# Fitting a minibinder to a DUF2059 domain-containing protein

How can a binder cover greasy side chains while satisfying the charged and polar groups around them? That is the problem at this helical site on a DUF2059 domain-containing protein from Hymenobacteraceae, where methionines and leucines lie among acids, bases and amides.

Target sequence: MKKHFTLWVALLLVSVGSAMAQTQSSHYKAAETLLLTMGTPKTLDDNLQQMLTLQMEQVPAMKVAEMEVRSFFSKYMNWEAVKEDMIQLYMTEFTEKELKDMNLFYRTPTGKKLAMRQGTLNLKSTQIGQAKVEPHMMELQQAIQQKMQDNN

Starting binder, 89 residues: MLTPEEEAEAEADRRLEDLYRRAQAKFREALRRGAPPDELDAILDEFEAEQDAILDANPGAINDNAWRLEQLLNQVRAIVIVKARRARR

This is the structural model for those sequences.
Amino acid sequence: MKKHFTLWVALLLVSVGSAMAQTQSSHYKAAETLLLTMGTPKTLDDNLQQMLTLQMEQVPAMKVAEMEVRSFFSKYMNWEAVKEDMIQLYMTEFTEKELKDMNLFYRTPTGKKLAMRQGTLNLKSTQIGQAKVEPHMMELQQAIQQKMQDNN
Amino acid sequence: MLTPEEEAEAEADRRLEDLYRRAQAKFREALRRGAPPDELDAILDEFEAEQDAILDANPGAINDNAWRLEQLLNQVRAIVIVKARRARR
Repeated sequence: MKKHFTLWVALLLVSVGSAMAQTQSSHYKAAETLLLTMGTPKTLDDNLQQMLTLQMEQVPAMKVAEMEVRSFFSKYMNWEAVKEDMIQLYMTEFTEKELKDMNLFYRTPTGKKLAMRQGTLNLKSTQIGQAKVEPHMMELQQAIQQKMQDNN
Repeated sequence: MLTPEEEAEAEADRRLEDLYRRAQAKFREALRRGAPPDELDAILDEFEAEQDAILDANPGAINDNAWRLEQLLNQVRAIVIVKARRARR
């Protein structure tokens, strides 16, 4: 117990020190720049609202308080609220060079279009999947009913 | 004194703003009428094609007005997905 606790404290201290040293690092700036170039501040709320629209169809309680639910999530999941965590995420997943390479791509007309269309592509992909599944929903319903009978 | 490139970009931006306003009006009216998913999809295709034509001719116009229109179209696209699910029931 003490050995694992000491290891976690040491890891936390290294992480905190690295983050504080990295607030002005070139790696940090590359991640921040990429996120801005990709239009992340513009897309976060849009993506959130689209997800809530899809989820409210499945959760009637959320639909009853639709405006209150949308306002709640926008208040706590806006760009300023998630910015530092998003930057740390990208620094964890990508090297400085990879972030700079991606930024060069996203500054091209093609890259700008891709960034703008990510939400569109996600929704159209959802529509494609639903169109493939819809004719076969009876098969799924039968499989679920059989499994429920097997477990009773 | 704007360069020809800056003037073309400003004109594309004005066209995107106009397109956004027309899209808002068109979808507000269609949703008020309870338009079915197929009609909403057709309207979405029209506005997307017009946006694409503007942006293909002026790639530098991928700016705030282009993003705003894209977001509006996606709000409607999410509604179409929900309406299509309900029509199946």

The structures and binding effects here, however plausible, are computed predictions rather than measurements. Each binder mutant is built on and compared with the reference, the best design so far. Its mutations carry forward only if it becomes the reference.

## E70W/N74T/V82A/R86D

Q: In binder helix 3, Glu70 pairs with target Arg117, Asn74 hydrogen-bonds to target Thr120, and Val82 and Arg86 adjoin target Glu57. Does E70W/N74T/V82A/R86D tend to improve or spoil binding?

A: It spoils predicted binding badly. No reliable complex emerges, perhaps because two central polar contacts go together.

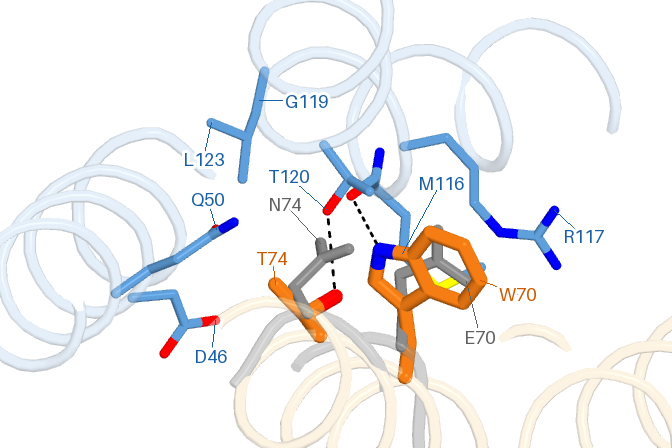
E70W and N74T near target Arg117 and Thr120, with old side chains gray, new ones orange and target residues blue. These views use one predicted model apiece and draw its polar contacts as dashes; the text follows the consensus of the predictions, so the two can differ.

## D52P/W67M

Q: Binder Asp52, in helix 2, pairs with target Arg117, while Trp67, in helix 3, covers target Lys42 and Met116. Would D52P/W67M leave binding unaffected?

A: No, predicted binding drops. The binder shifts, its Met67 holds only target Met116, and the salt bridge disappears. Proline may also distort the helix.

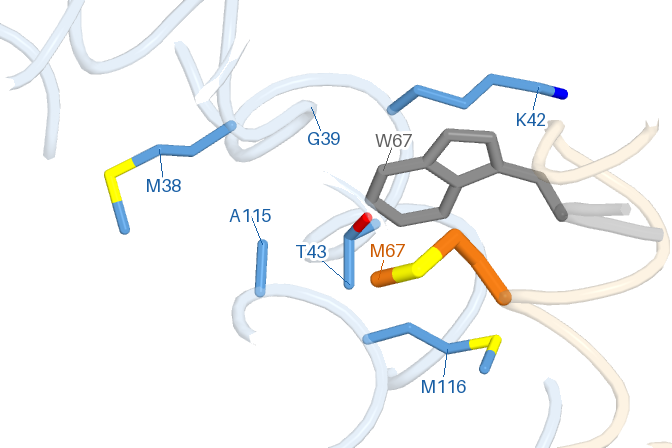
W67M beside target Lys42, Ala115 and Met116.

## D52L/R77Y

Q: Binder Asp52 offsets target Arg117's charge, and helix 3's Arg77 lies against target Leu123, Lys124 and Gln127. Can I order D52L/R77Y without losing binding?

A: No, binding is expected to fall. Both replacements still pack against the target, but losing the salt bridge may outweigh any relief of repulsion near target Lys124.

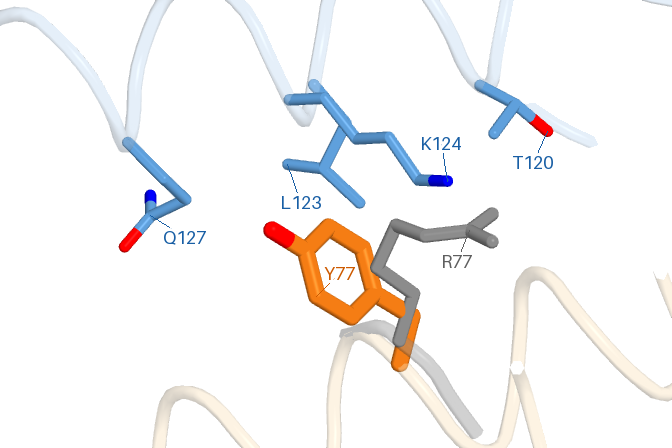
R77Y beside target Leu123, Lys124 and Gln127.

## A78K/A84K

Q: In binder helix 3, Ala78 touches target Thr53, while Ala84 has no regular partner. Would you expect A78K/A84K to destabilise the complex?

A: No, the modelled complex is stabilised, making this the reference. The binder repositions, with Lys78 on target Leu123 and helix 1's Arg28 pairing with target Glu57; binder Lys84 stays free. Recruiting helix 1 plausibly outweighs contacts lost elsewhere.

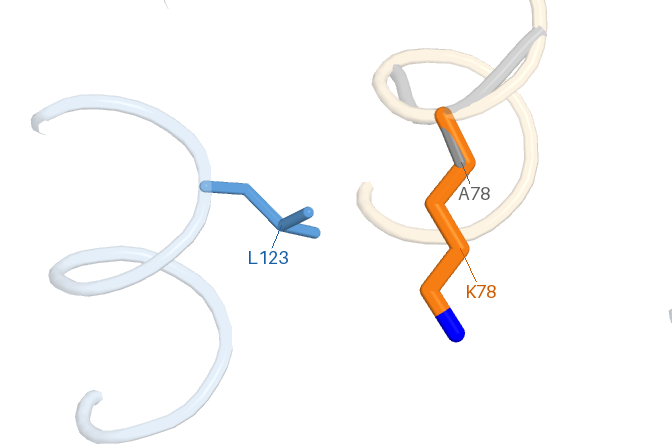
A78K beside target Leu123, with the old binder overlaid on the new pose.

## L31E/Q71F

Q: Binder Leu31, in helix 1, rests on target Leu54 and Gln58, and helix 3's Gln71 hydrogen-bonds to target Thr43's backbone. How does L31E/Q71F look?

A: Poor; predicted binding deteriorates. Binder Phe71 meets target Asp46, but binder Glu31 and Arg28 disengage. A carboxylate probably suits the leucine patch poorly.

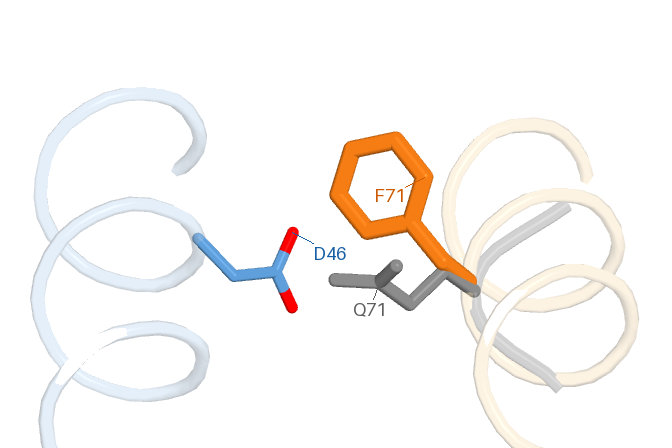
Q71F beside target Asp46, with the old binder overlaid on the new pose.

## R32D/L55A

Q: Binder Arg32, in helix 1, pairs with target Glu57, and helix 2's Leu55 grazes target Met116 and Arg117. Does R32D/L55A help or harm binding?

A: It greatly harms predicted binding, leaving no dependable arrangement. Aspartate may repel target Glu57, and alanine may loosen the binder's own packing.

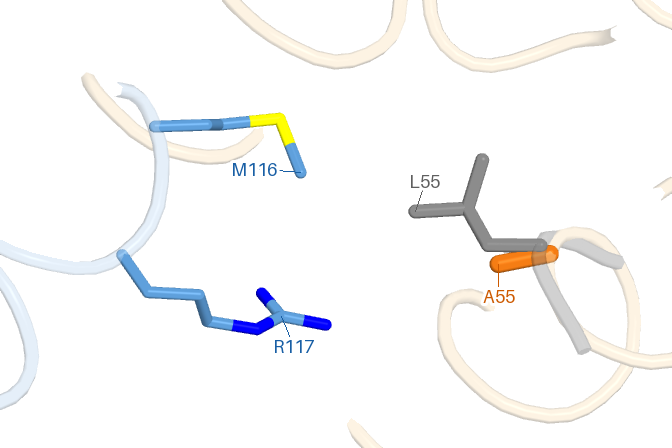
L55A, overlaid on the earlier pose, near target Met116 and Arg117.

## Y20T/L55F/E70L/R77N

Q: Binder Tyr20 (helix 1) and Leu55 skim the target, while Glu70 bonds to target Arg117 and Thr120, and Arg77 leans on target Leu123. Is binding indifferent to Y20T/L55F/E70L/R77N?

A: No, computed binding plunges, and the binder's placement becomes uncertain. One possible cause is that leucine cannot replace glutamate's polar bonds.

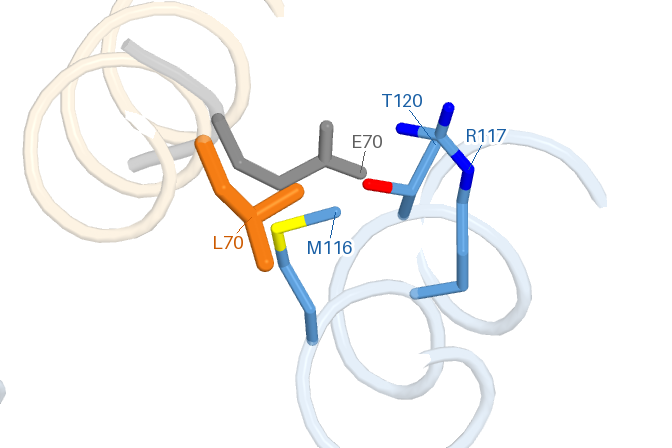
E70L, overlaid on the earlier pose, near target Met116, Arg117 and Thr120.

## Q71N/Q75N

Q: In binder helix 3, Gln71 and Gln75 hydrogen-bond to target Thr43 and Asn47 respectively. Is Q71N/Q75N safe to order?

A: Yes, predicted binding improves, and this becomes the reference. Binder Asn71 makes only light contact, while Asn75 keeps target Asn47 and Met51 and adds a hydrogen bond to target Gln50. Shorter amides may fit this spacing better.

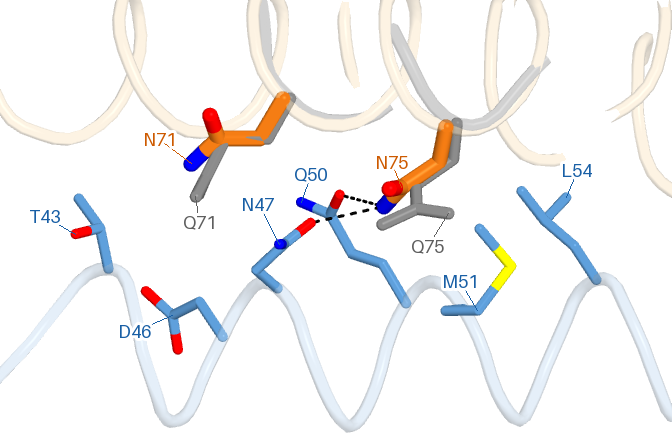
Q75N and Q71N near target Thr43, Asn47, Gln50 and Met51.

## W67M/N71L

Q: Binder Trp67 covers target Thr43, Ala115 and Met116, and Asn71 brushes target Thr43. Would W67M/N71L destabilise the complex?

A: No, modelled stability stays about the same, so the reference stands. Binder Met67 keeps target Met116 and Leu71 takes up target Thr43, suggesting that tryptophan's ring is dispensable.

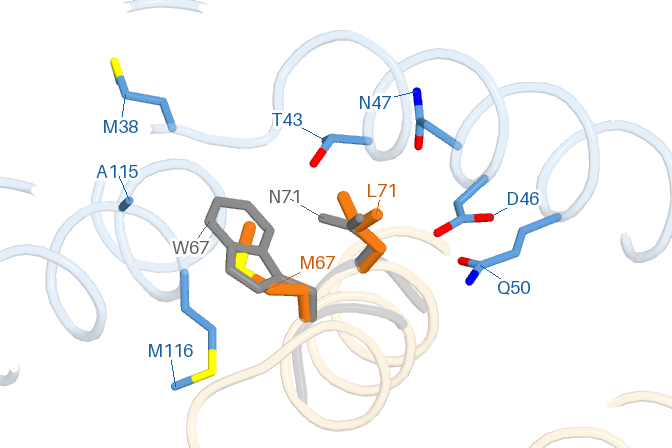
W67M and N71L near target Thr43 and Met116.

## W67I/L72Y/V76M/R77W

Q: Along binder helix 3, Trp67 meets target Met116, Leu72 and (faintly) Val76 meet target Leu54, and Arg77 meets target Leu123. How does W67I/L72Y/V76M/R77W look?

A: Unfavorable; predicted binding weakens. Binder Ile67 keeps target Met116, but Tyr72 loses a backbone hydrogen bond to target Gln50, Trp77 leaves target Leu123, and Arg28 releases target Glu57. The bulky aromatics may disturb the fit.

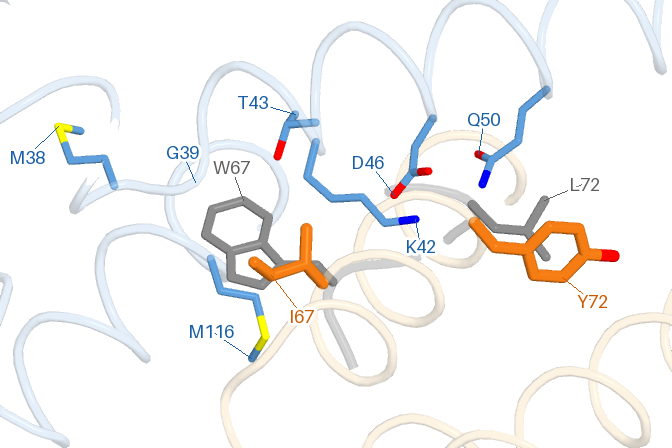
W67I and L72Y near target Lys42, Gln50 and Met116.

## R28Y/E70N

Q: Binder Arg28 and Glu70 form salt bridges with target Glu57 and Arg117 respectively. Does R28Y/E70N improve or spoil binding?

A: Seemingly neither, in the prediction, so the reference stays. Binder Tyr28 packs against target Thr53, Leu54 and Glu57, while Asn70 hydrogen-bonds to target Arg117, Thr120 and the Met116 backbone. These contacts apparently compensate for the missing charges.

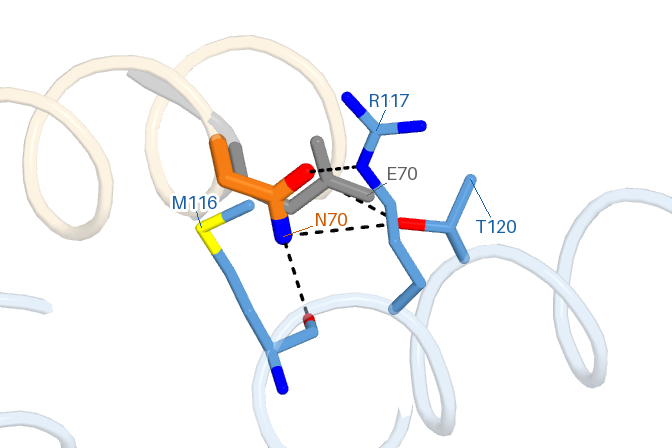
E70N beside target Met116, Arg117 and Thr120.

## I62G/R77E

Q: Ile62, in a binder loop, nestles against target Lys112, Lys113 and Met116, and binder Arg77 sits near the like-charged target Lys124. Would I62G/R77E leave binding unchanged?

A: No, predicted binding falls sharply. Binder Glu77 gains a hydrogen bond to target Gln127, but Gly62 scarcely reaches the target and Asn74 loses target Thr120. Lost packing and a floppier loop may outweigh the better charge match.

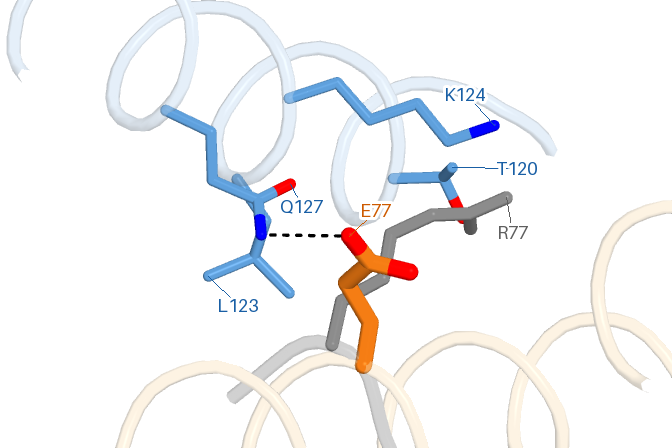
R77E beside target Leu123, Lys124 and Gln127.

## W67I/R68S/R85M/A87E

Q: In binder helix 3, Trp67 covers target Met116, Arg68 has a backbone hydrogen bond to target Gln50, Arg85 grazes target Gln130, and Ala87 is free. Can I order W67I/R68S/R85M/A87E without sacrificing binding?

A: Yes, binding is predicted to improve, making this the reference. Binder Ile67 packs against target Lys42 and Met116, Ser68 hydrogen-bonds to that lysine, and Asn71 bonds to target Asp46. Removing a positive charge near the lysine may help, though no mutation is isolated here.

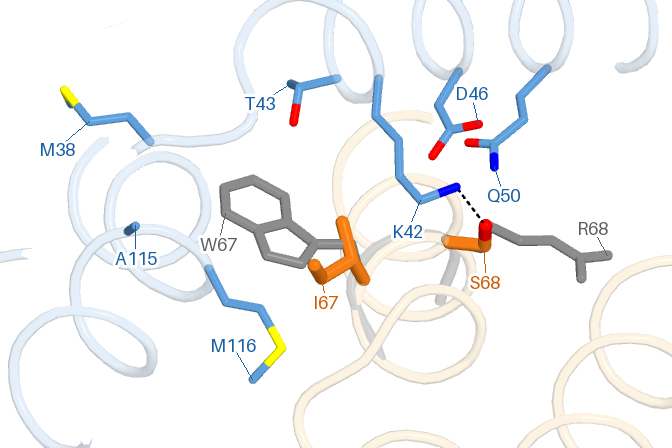
W67I and R68S near target Lys42, Asp46 and Met116.

## I62F/K78A

Q: Binder Ile62 contacts target Lys113 and Met116, and Lys78 spans target Met51 and Leu123. Would you expect I62F/K78A to weaken the complex?

A: Yes, the modelled complex is destabilised. Binder Phe62 keeps both partners, but Ala78 hardly reaches target Leu123. Losing lysine's long hydrocarbon stem is a likely cause.

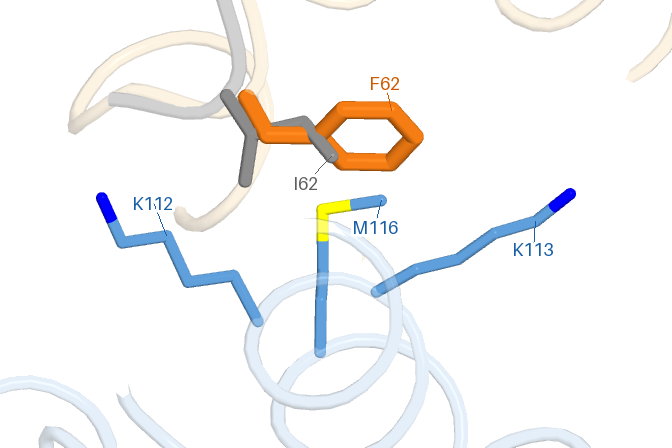
I62F beside target Lys112, Lys113 and Met116.

## S68E/K78V/V80A/R88L

Q: In binder helix 3, Ser68 bonds to target Lys42, Lys78 rests on target Met51, Val80 skims target Gln127, and Arg88 pairs with target Glu134. How does S68E/K78V/V80A/R88L look?

A: Very poor; predicted binding deteriorates steeply, with no trustworthy complex. Glutamate may repel target Asp46, valine lacks lysine's reach, and leucine cannot form a salt bridge.

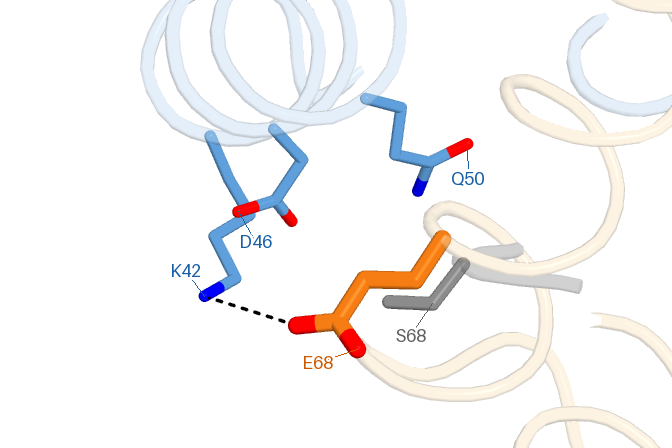
S68E near target Lys42, Asp46 and Gln50.

## L31A/I62R/I67E/R77G

Q: Binder Leu31 touches target Leu54, Ile62 and Ile67 share target Met116, and Arg77 lines target Leu123. Does L31A/I62R/I67E/R77G strengthen or spoil binding?

A: It severely spoils predicted binding, and no clear docking results. Charges around the methionine and a helix-loosening glycine are plausible culprits.

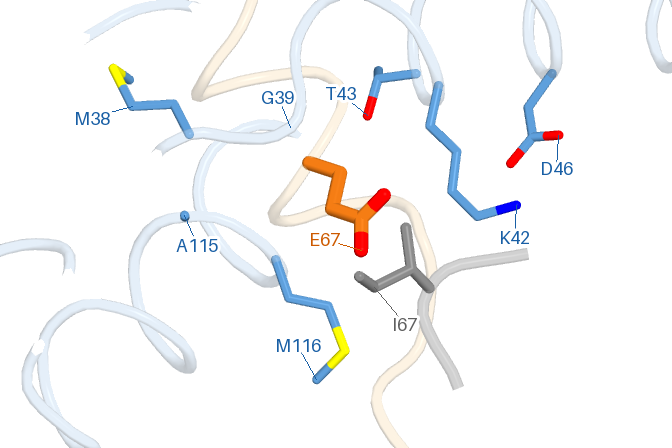
I67E, overlaid on the earlier pose, near target Lys42 and Met116.

## E70Q/N74L/K78S/I81Y

Q: In binder helix 3, Glu70 and Asn74 hydrogen-bond to target Thr120, Lys78 covers target Met51, and Ile81 meets target Gln127. Would E70Q/N74L/K78S/I81Y leave binding as it is?

A: No, predicted binding drops. Binder Gln70 retains hydrogen bonding and Tyr81 adds a bond to target Gln130, but Leu74 loses target Thr120 and Ser78 loses target Met51. These central losses probably dominate.

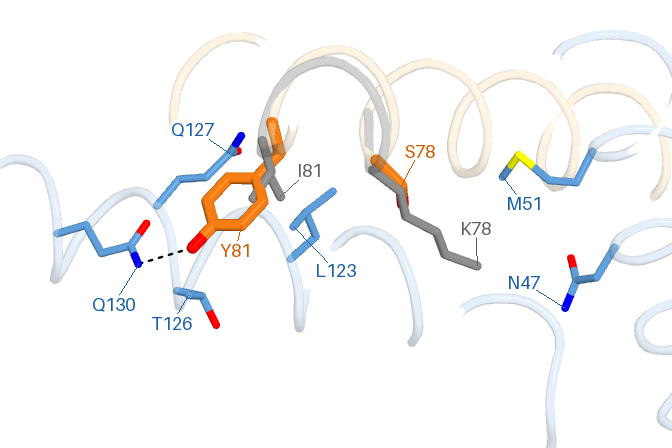
I81Y and K78S near target Met51, Leu123, Gln127 and Gln130.

## What this target wants

The best design carries W67I/R68S/Q71N/Q75N/A78K/A84K/R85M/A87E and is predicted to bind far better than the start, with a confidently modelled interface.

Final sequence: MLTPEEEAEAEADRRLEDLYRRAQAKFREALRRGAPPDELDAILDEFEAEQDAILDANPGAINDNAISLENLLNNVRKIVIVKKMRERR

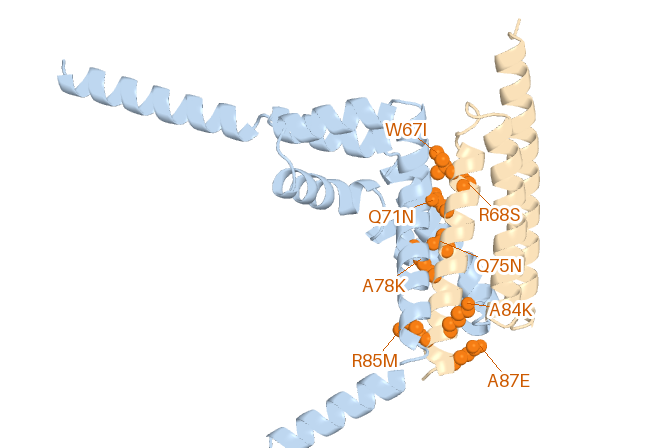
The final complex, with the target pale blue, the binder pale orange and side chains differing from the start as orange spheres.

Because mutations come in groups, single-position preferences are inferences. Binder helix 3 carries most of the interface. The predictions favor hydrophobic side chains at binder positions 62 and 67 against target Met116, with isoleucine sufficient, and the long stems of binder Arg77 and Lys78 over target Leu123. They favor compact polar residues at binder positions 68, 71, 74 and 75, bonding to target Lys42, Asp46, Thr120 and Gln50 respectively. Binder position 70 appears to need hydrogen bonding more than charge.

Around this center, the favored design sets binder Leu31 on target Leu54, binder Arg28 and Arg32 against target Glu57, binder Arg88 against target Glu134, and binder Glu48 and Asp52 against target Lys124 and Arg117. The predictions argue against charging the hydrophobic contacts, shortening binder Lys78, making binder positions 52, 70 or 74 nonpolar, and putting proline or glycine into the helices.